# Shaping a minibinder for a DUF3024 protein

A tryptophan closes the target chain, a DUF3024 domain-containing protein from Vibrionales, and lies in a site of helices and loops where hydrophobic and charged side chains mingle. A 74-residue minibinder faced that site with its first and third helices. Nothing here was measured: every structure and outcome was computed.

Target sequence: MSVTQIATNRLYKEVEELCTKRNTNVPVELGKCLYVPLETGVELHKASYLLDSRHSEYTSPVAQILFDEGQQHWLFFIARFDGENYYWEPYATLTQSAHLEDILHEIEHDPAGCFW

Starting binder: PNRRVATAARLAARLVELLGADDPEVRDLLRSVSAAAEEIGDIPEEDASPAQRRALRSIRKMLVRLFLRARRQQ

A model of the two together, with the target as the first chain:
Amino acid sequence: MSVTQIATNRLYKEVEELCTKRNTNVPVELGKCLYVPLETGVELHKASYLLDSRHSEYTSPVAQILFDEGQQHWLFFIARFDGENYYWEPYATLTQSAHLEDILHEIEHDPAGCFW
Amino acid sequence: PNRRVATAARLAARLVELLGADDPEVRDLLRSVSAAAEEIGDIPEEDASPAQRRALRSIRKMLVRLFLRARRQQ
Repeated sequence: MSVTQIATNRLYKEVEELCTKRNTNVPVELGKCLYVPLETGVELHKASYLLDSRHSEYTSPVAQILFDEGQQHWLFFIARFDGENYYWEPYATLTQSAHLEDILHEIEHDPAGCFW
Repeated sequence: PNRRVATAARLAARLVELLGADDPEVRDLLRSVSAAAEEIGDIPEEDASPAQRRALRSIRKMLVRLFLRARRQQ
């Protein structure tokens, strides 16, 4: 198993744990954490209920984490909306880190209130 | 009425049950929710200003933190 595969498998496990913790402990009215695995990264999404919340579910992108094989560190992006489309923008407070836990801590605590 | 304010009020009431009305963070939450209810309770979500949306996001962050804290204290 390559260094990249080891890093990516660690990422999947830790993101799964983050989503499970949030979804277990936070009421659904505040949104559910979901993730989409990428080849060397993940996308985090938030599932929100529409008005009345009967059977409709609306998801929106939140964050993207990518492993940079060349630099052997993590790249961190936040979802932005330009009025028509979502796009990924480097997260200015912490654009990259050698330590995945720094990125996950920032997402979990959301000090600027911009992820959740 | 503003759906996010109504939801925040219901969830704040659940936190009073879990943590108690005398908890300092719960009291801060209740103050913020009451202020939001007065200012924007009748404003549809789509009509909220950027400042009003920031206030609602701040309340949401308080709610998440307190629900996570309540679990740790159980």

Each round made substitutions in the baseline, the best binder up to that point, and only a variant that ranked higher replaced it.

Round 1. Arg60 to Lys changed a helix 3 residue that touched the target's Leu30 and Trp116, hydrogen-bonded to the Trp116 backbone and sat near the like-charged Lys46. In this mutant, predicted binding was preserved, and the baseline stayed. Lysine kept Leu30 and gave up Trp116, suggesting that contact was dispensable.

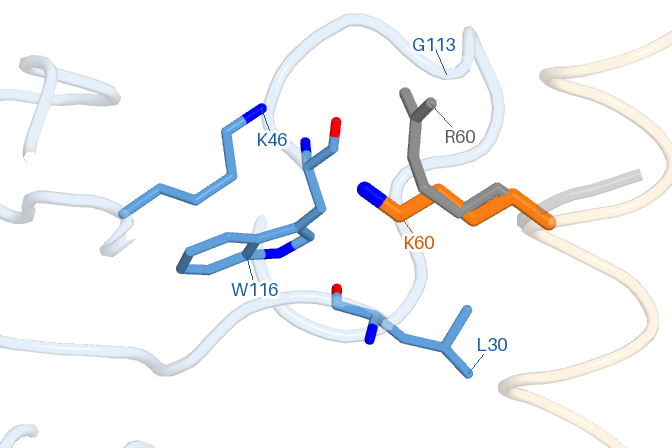
Arg60 to Lys, with the old side chain gray, the new one orange, and target residues including Leu30, Lys46 and Trp116 blue. These views use one predicted model apiece and draw its polar contacts as dashes; a bond that most other predictions lack is treated as absent in the text.

Round 2. Arg60 to Lys returned alongside Lys61 to Arg, where lysine had hydrogen-bonded to the target's Pro111 backbone. Once both were introduced, the modelled interaction strengthened, giving a new baseline. Arg61 kept that bond and also rested against the target's Gly113. Since Lys60 alone had been neutral, arginine's broader tip probably made the difference.

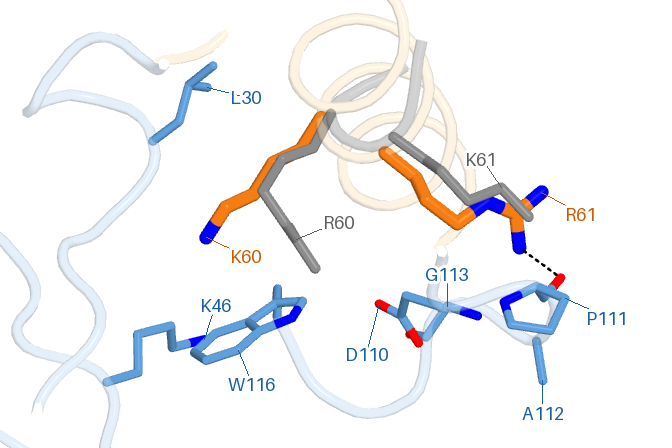
Arg60 to Lys and Lys61 to Arg beside the target's Leu30, Pro111 and Gly113.

Round 3. Arg61 to Glu reversed the charge facing that loop, while Val64 to Met lengthened a side chain touching the target's Val26 and Leu30. So here's the deal with this variant: it was predicted to bind far worse. No reliable pose emerged, though glutamate's inability to donate a hydrogen bond may have contributed.

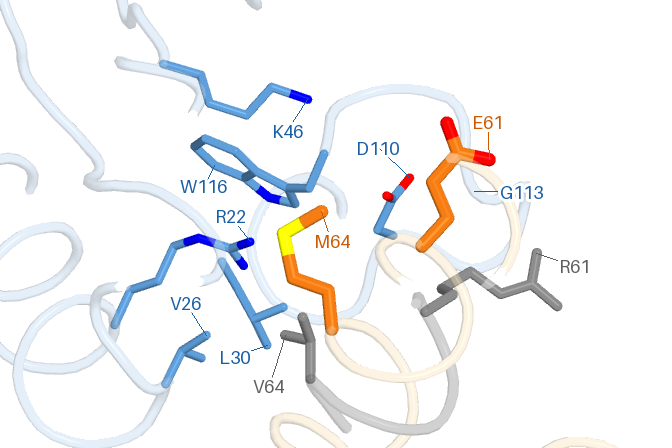
Arg61 to Glu and Val64 to Met near the target's Val26, Leu30 and Asp110.

Round 4. Leu11 to Ile altered a helix 1 contact with the target's Pro27 and Leu30, and Arg72 to Tyr removed a helix 3 positive charge near the target's Lys21. The mutant's predicted binding was diminished. Its placement was too uncertain for contacts to explain why.

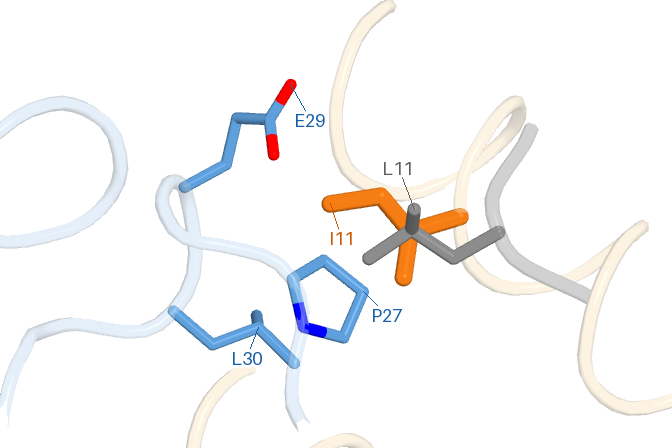
Leu11 to Ile with the target's Pro27, Glu29 and Leu30.

Round 5. Leu11 to Phe and Lys60 to Met both replaced neighbors of the target's Leu30. Once they were introduced, the computed interaction weakened sharply, leaving no trustworthy pose. Position 11 may prefer leucine's shape, but neither replacement there was tested alone.

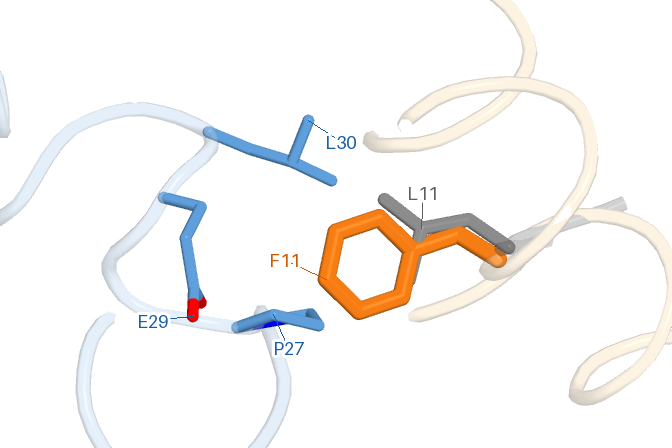
Leu11 to Phe with the target's Pro27, Glu29 and Leu30.

Round 6. Arg10 to Lys exchanged a helix 1 residue salt-bridged to the target's Glu29. The upshot was about the same predicted binding, so Arg10 stayed. Lysine formed the bridge too, suggesting that either positive side chain would serve.

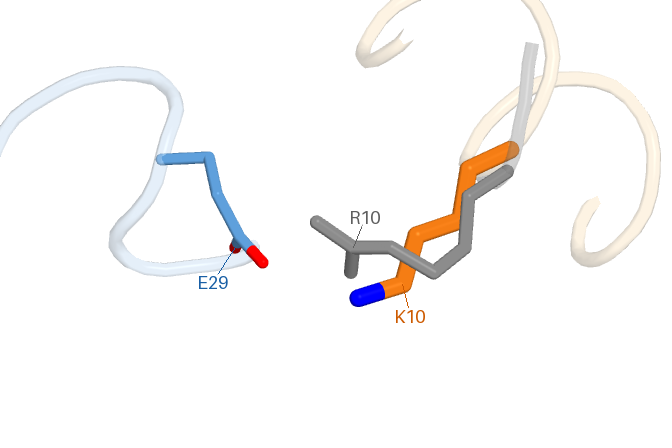
Arg10 to Lys beside the target's Glu29.

Round 7. Ala8 to Tyr enlarged a helix 1 residue that had no consistent contact with the target. Predicted binding was enhanced, and this mutant became the baseline. Tyrosine reached the target's Leu30, probably covering hydrophobic surface that alanine was too short to shield.

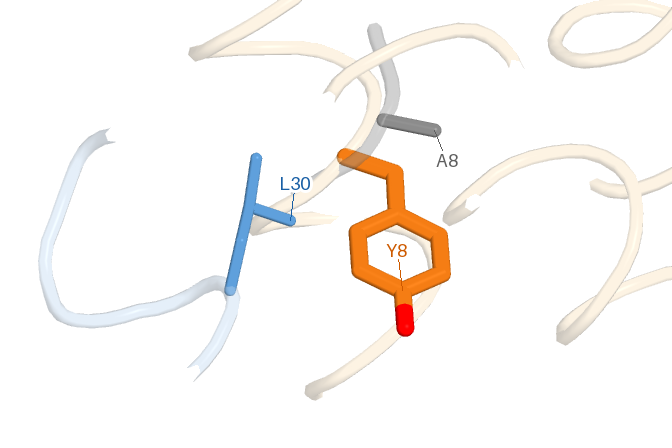
Ala8 to Tyr beside the target's Leu30.

Round 8. Ala55 to Arg added a charge at a helix 3 position with no regular partner on the target. Once it was introduced, the modelled interaction persisted essentially unaltered, and alanine was retained. Arginine found no lasting partner either, which likely explained the indifference.

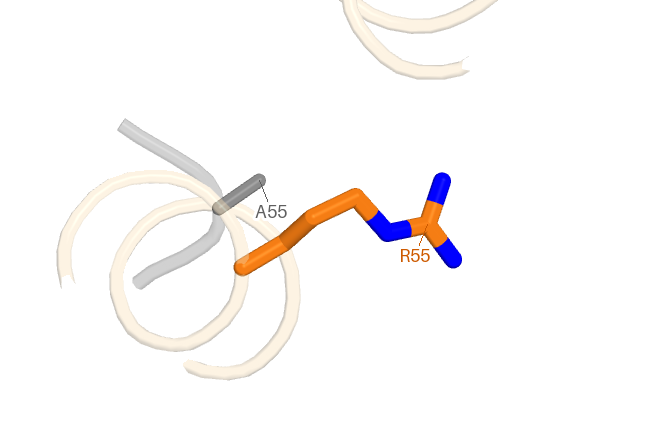
Ala55 to Arg, with no target residue near enough to draw.

Round 9. Arg57 to His changed another helix 3 residue lacking a stable target contact. Here's the deal with this one: it was predicted to bind better and became the baseline. Histidine hydrogen-bonded to the target's Gly113 backbone, while the binder's Arg61 picked up backbone bonds to Asp110 and Pro111. The compact ring may have helped the helix settle against this loop.

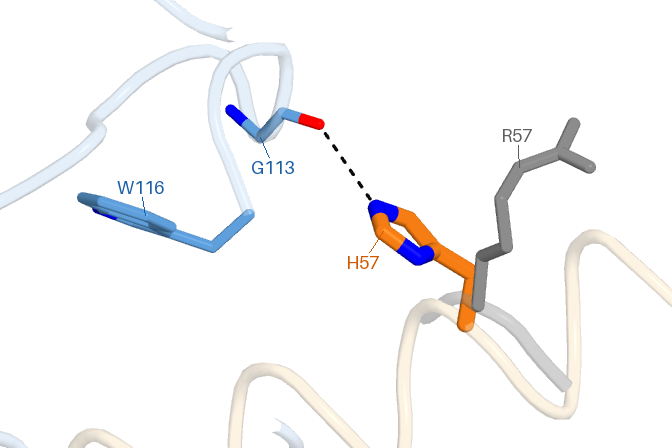
Arg57 to His with the target's Gly113 and Trp116.

Round 10. Lys60 to Arg restored the original residue beside the target's Leu30, and Leu68 to Glu put a charge where helix 3 touched Val26. This mutant showed diminished predicted binding. Arg60 bonded to the Leu30 backbone and Glu68 bridged to the target's Arg22, but the binder's Val64 lost Val26, and Arg61 traded its backbone bonds for one to Gly113. The new polar contacts apparently could not repay those losses.

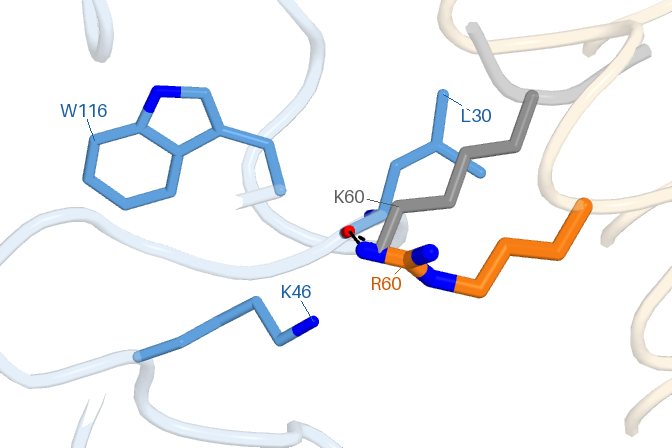
Lys60 to Arg with the target's Leu30, Lys46 and Trp116.

Round 11. Phe67 to Val shrank a helix 3 residue lying against the target's Pro27 and Leu30. Once valine was in place, the predicted interaction weakened greatly. It reached only Pro27, and the binder's Arg71 stopped packing against the target's Asn25. The large ring was probably needed to span this hydrophobic patch.

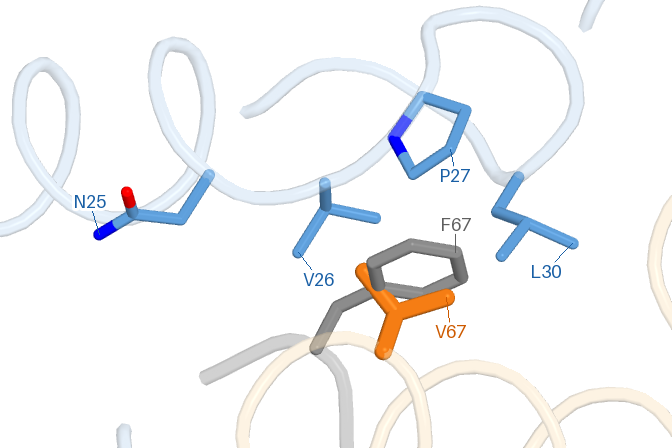
Phe67 to Val with the target's Asn25, Val26, Pro27 and Leu30.

Round 12. Arg3 to Ser shortened a helix 1 residue that grazed the target's Leu51 and Asp52, while Tyr8 to Phe removed the hydroxyl from a ring on Leu30. The upshot for this variant was worse predicted binding. Ser3 touched Leu51 and Phe8 still met Leu30, so the contacts offered no clear explanation.

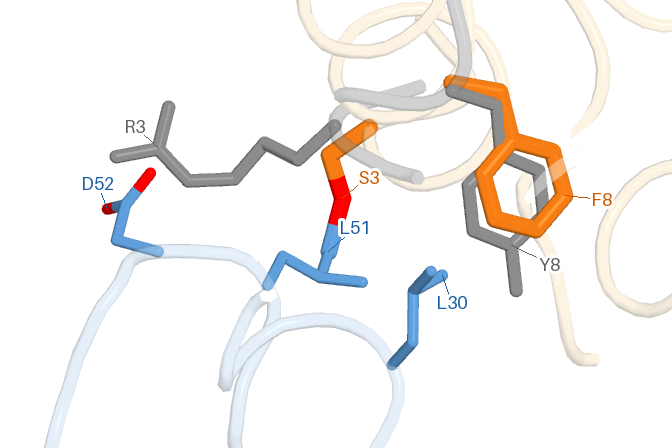
Arg3 to Ser and Tyr8 to Phe with the target's Leu30, Leu51 and Asp52.

Round 13. Arg3 to Lys revisited that glancing contact, and Arg61 to Val replaced the residue bonded to the target's Asp110 and Pro111 backbones. The mutant's computed binding was diminished. Lys3 gained a salt bridge to the target's Asp52, but Val61 merely brushed Gly113. Losing the hydrogen bonds plausibly outweighed the bridge.

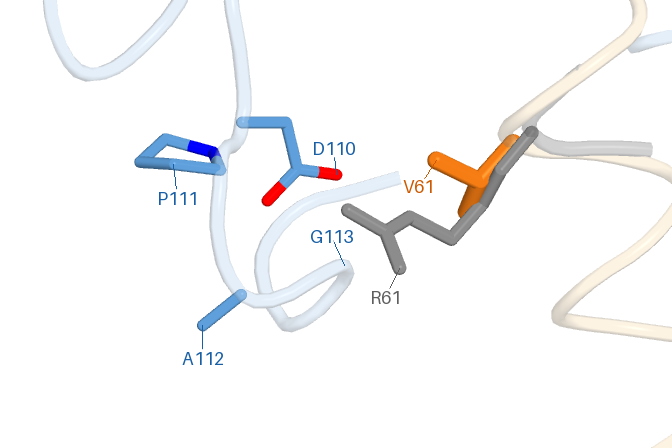
Arg61 to Val beside the target's loop from Asp110 to Gly113.

Round 14. Thr7 to Arg changed a helix 1 residue resting on the target's Glu29, and Arg61 to Thr shortened the side chain bonded to the Asp110 loop. Once both were introduced, the modelled interaction weakened severely. Arg7 touched Glu29 without forming a salt bridge, and Thr61 made no lasting contact. Lost reach at position 61 was a likely cause, though not an isolated one.

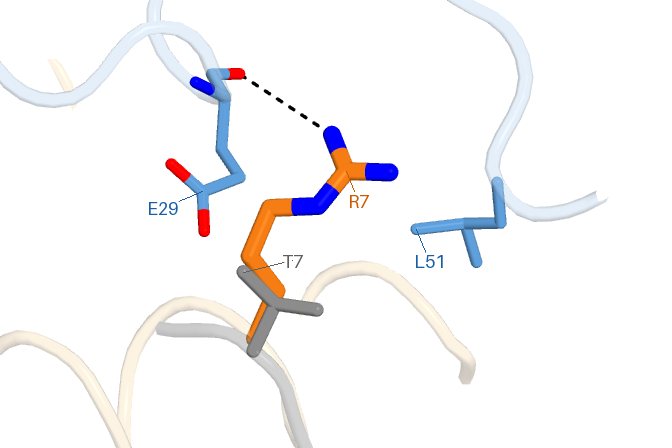
Thr7 to Arg with the target's Glu29 and Leu51.

Round 15. Val64 to Trp enlarged a contact with the target's Val26 and Leu30, while Arg71 to Gly removed a side chain that touched and hydrogen-bonded to Asn25. So here's the deal with this pair: it was predicted to bind far better and became the baseline. Trp64 spanned the target's Arg22, Val26, Asp110 and Trp116, whereas Gly71 hardly met Asn25. Elsewhere in the binder, Arg3 gained a bridge to Asp52, Phe67 swapped Leu30 for Val26, and Arg61 lost its Pro111 bond. The broad indole probably filled space that valine left open, although neither substitution was tried separately.

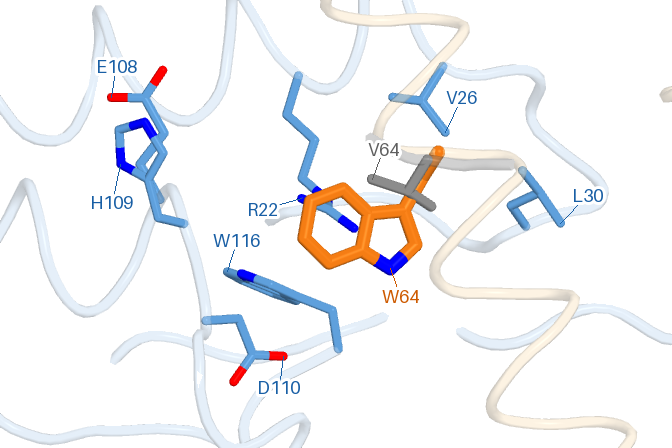
Val64 to Trp among the target's Arg22, Val26, Asp110 and Trp116.

Round 16. Lys60 to Trp added bulk beside the target's Leu30 and Lys46, and Arg61 to Val replaced the partner of Asp110 and Gly113. Predicted binding of this mutant was greatly diminished. The binder shifted, with Trp60 meeting the target's Leu30, Lys46, Ala47, Ser48 and Ser60, and Val61 only skimming Lys46. The binder's Tyr8 lost Leu30 and Trp64 lost Arg22 and Asp110, suggesting that the new contacts displaced more useful ones.

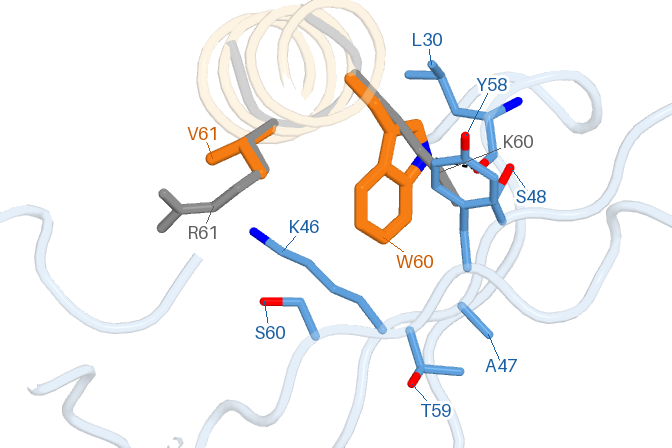
Lys60 to Trp and Arg61 to Val, with the old binder laid onto the new pose, near the target's Leu30, Lys46 and Tyr58.

The best design came from round 15, with a confidently modelled interface and far better predicted binding than the start. It carried Ala8 to Tyr, Arg57 to His, Arg60 to Lys, Lys61 to Arg, Val64 to Trp and Arg71 to Gly.

Final binder: PNRRVATYARLAARLVELLGADDPEVRDLLRSVSAAAEEIGDIPEEDASPAQRRALHSIKRMLWRLFLRAGRQQ

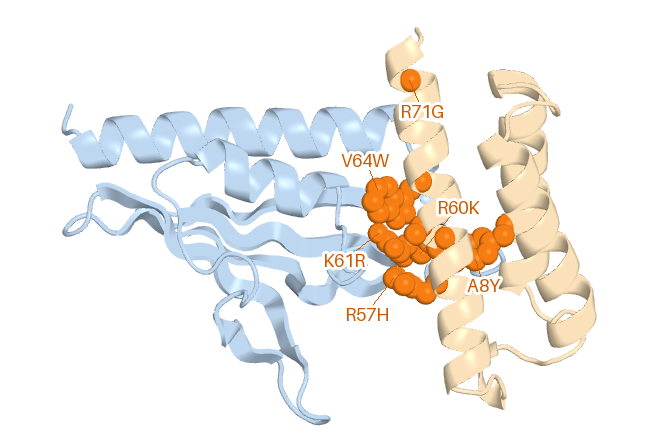
The final complex, with the target pale blue, the binder pale orange and side chains that differ from the start as orange spheres.

The predictions favored generous hydrophobic cover for the target's Val26, Pro27 and Leu30, supplied by the binder's Tyr8 and Phe67 and leucines at 11, 63 and 68. Tryptophan at 64, tested together with glycine at 71, extended that cover to the target's Trp116. Along the backbone from Asp110 to Gly113, they favored hydrogen-bonding side chains, namely histidine at binder position 57 and arginine at 61. Positive residues at 3 and 10 paired with the target's Asp52 and Glu29, and lysine and arginine did about equally well at 10 and 60.

The clearest thing to avoid was shrinking Phe67. Predicted binding also fell in paired substitutions that put a short or acidic residue at 61, replaced Leu11 or Arg3, charged position 68 or made position 60 hydrophobic. An extra salt bridge did not rescue variants that gave up existing packing or backbone hydrogen bonds.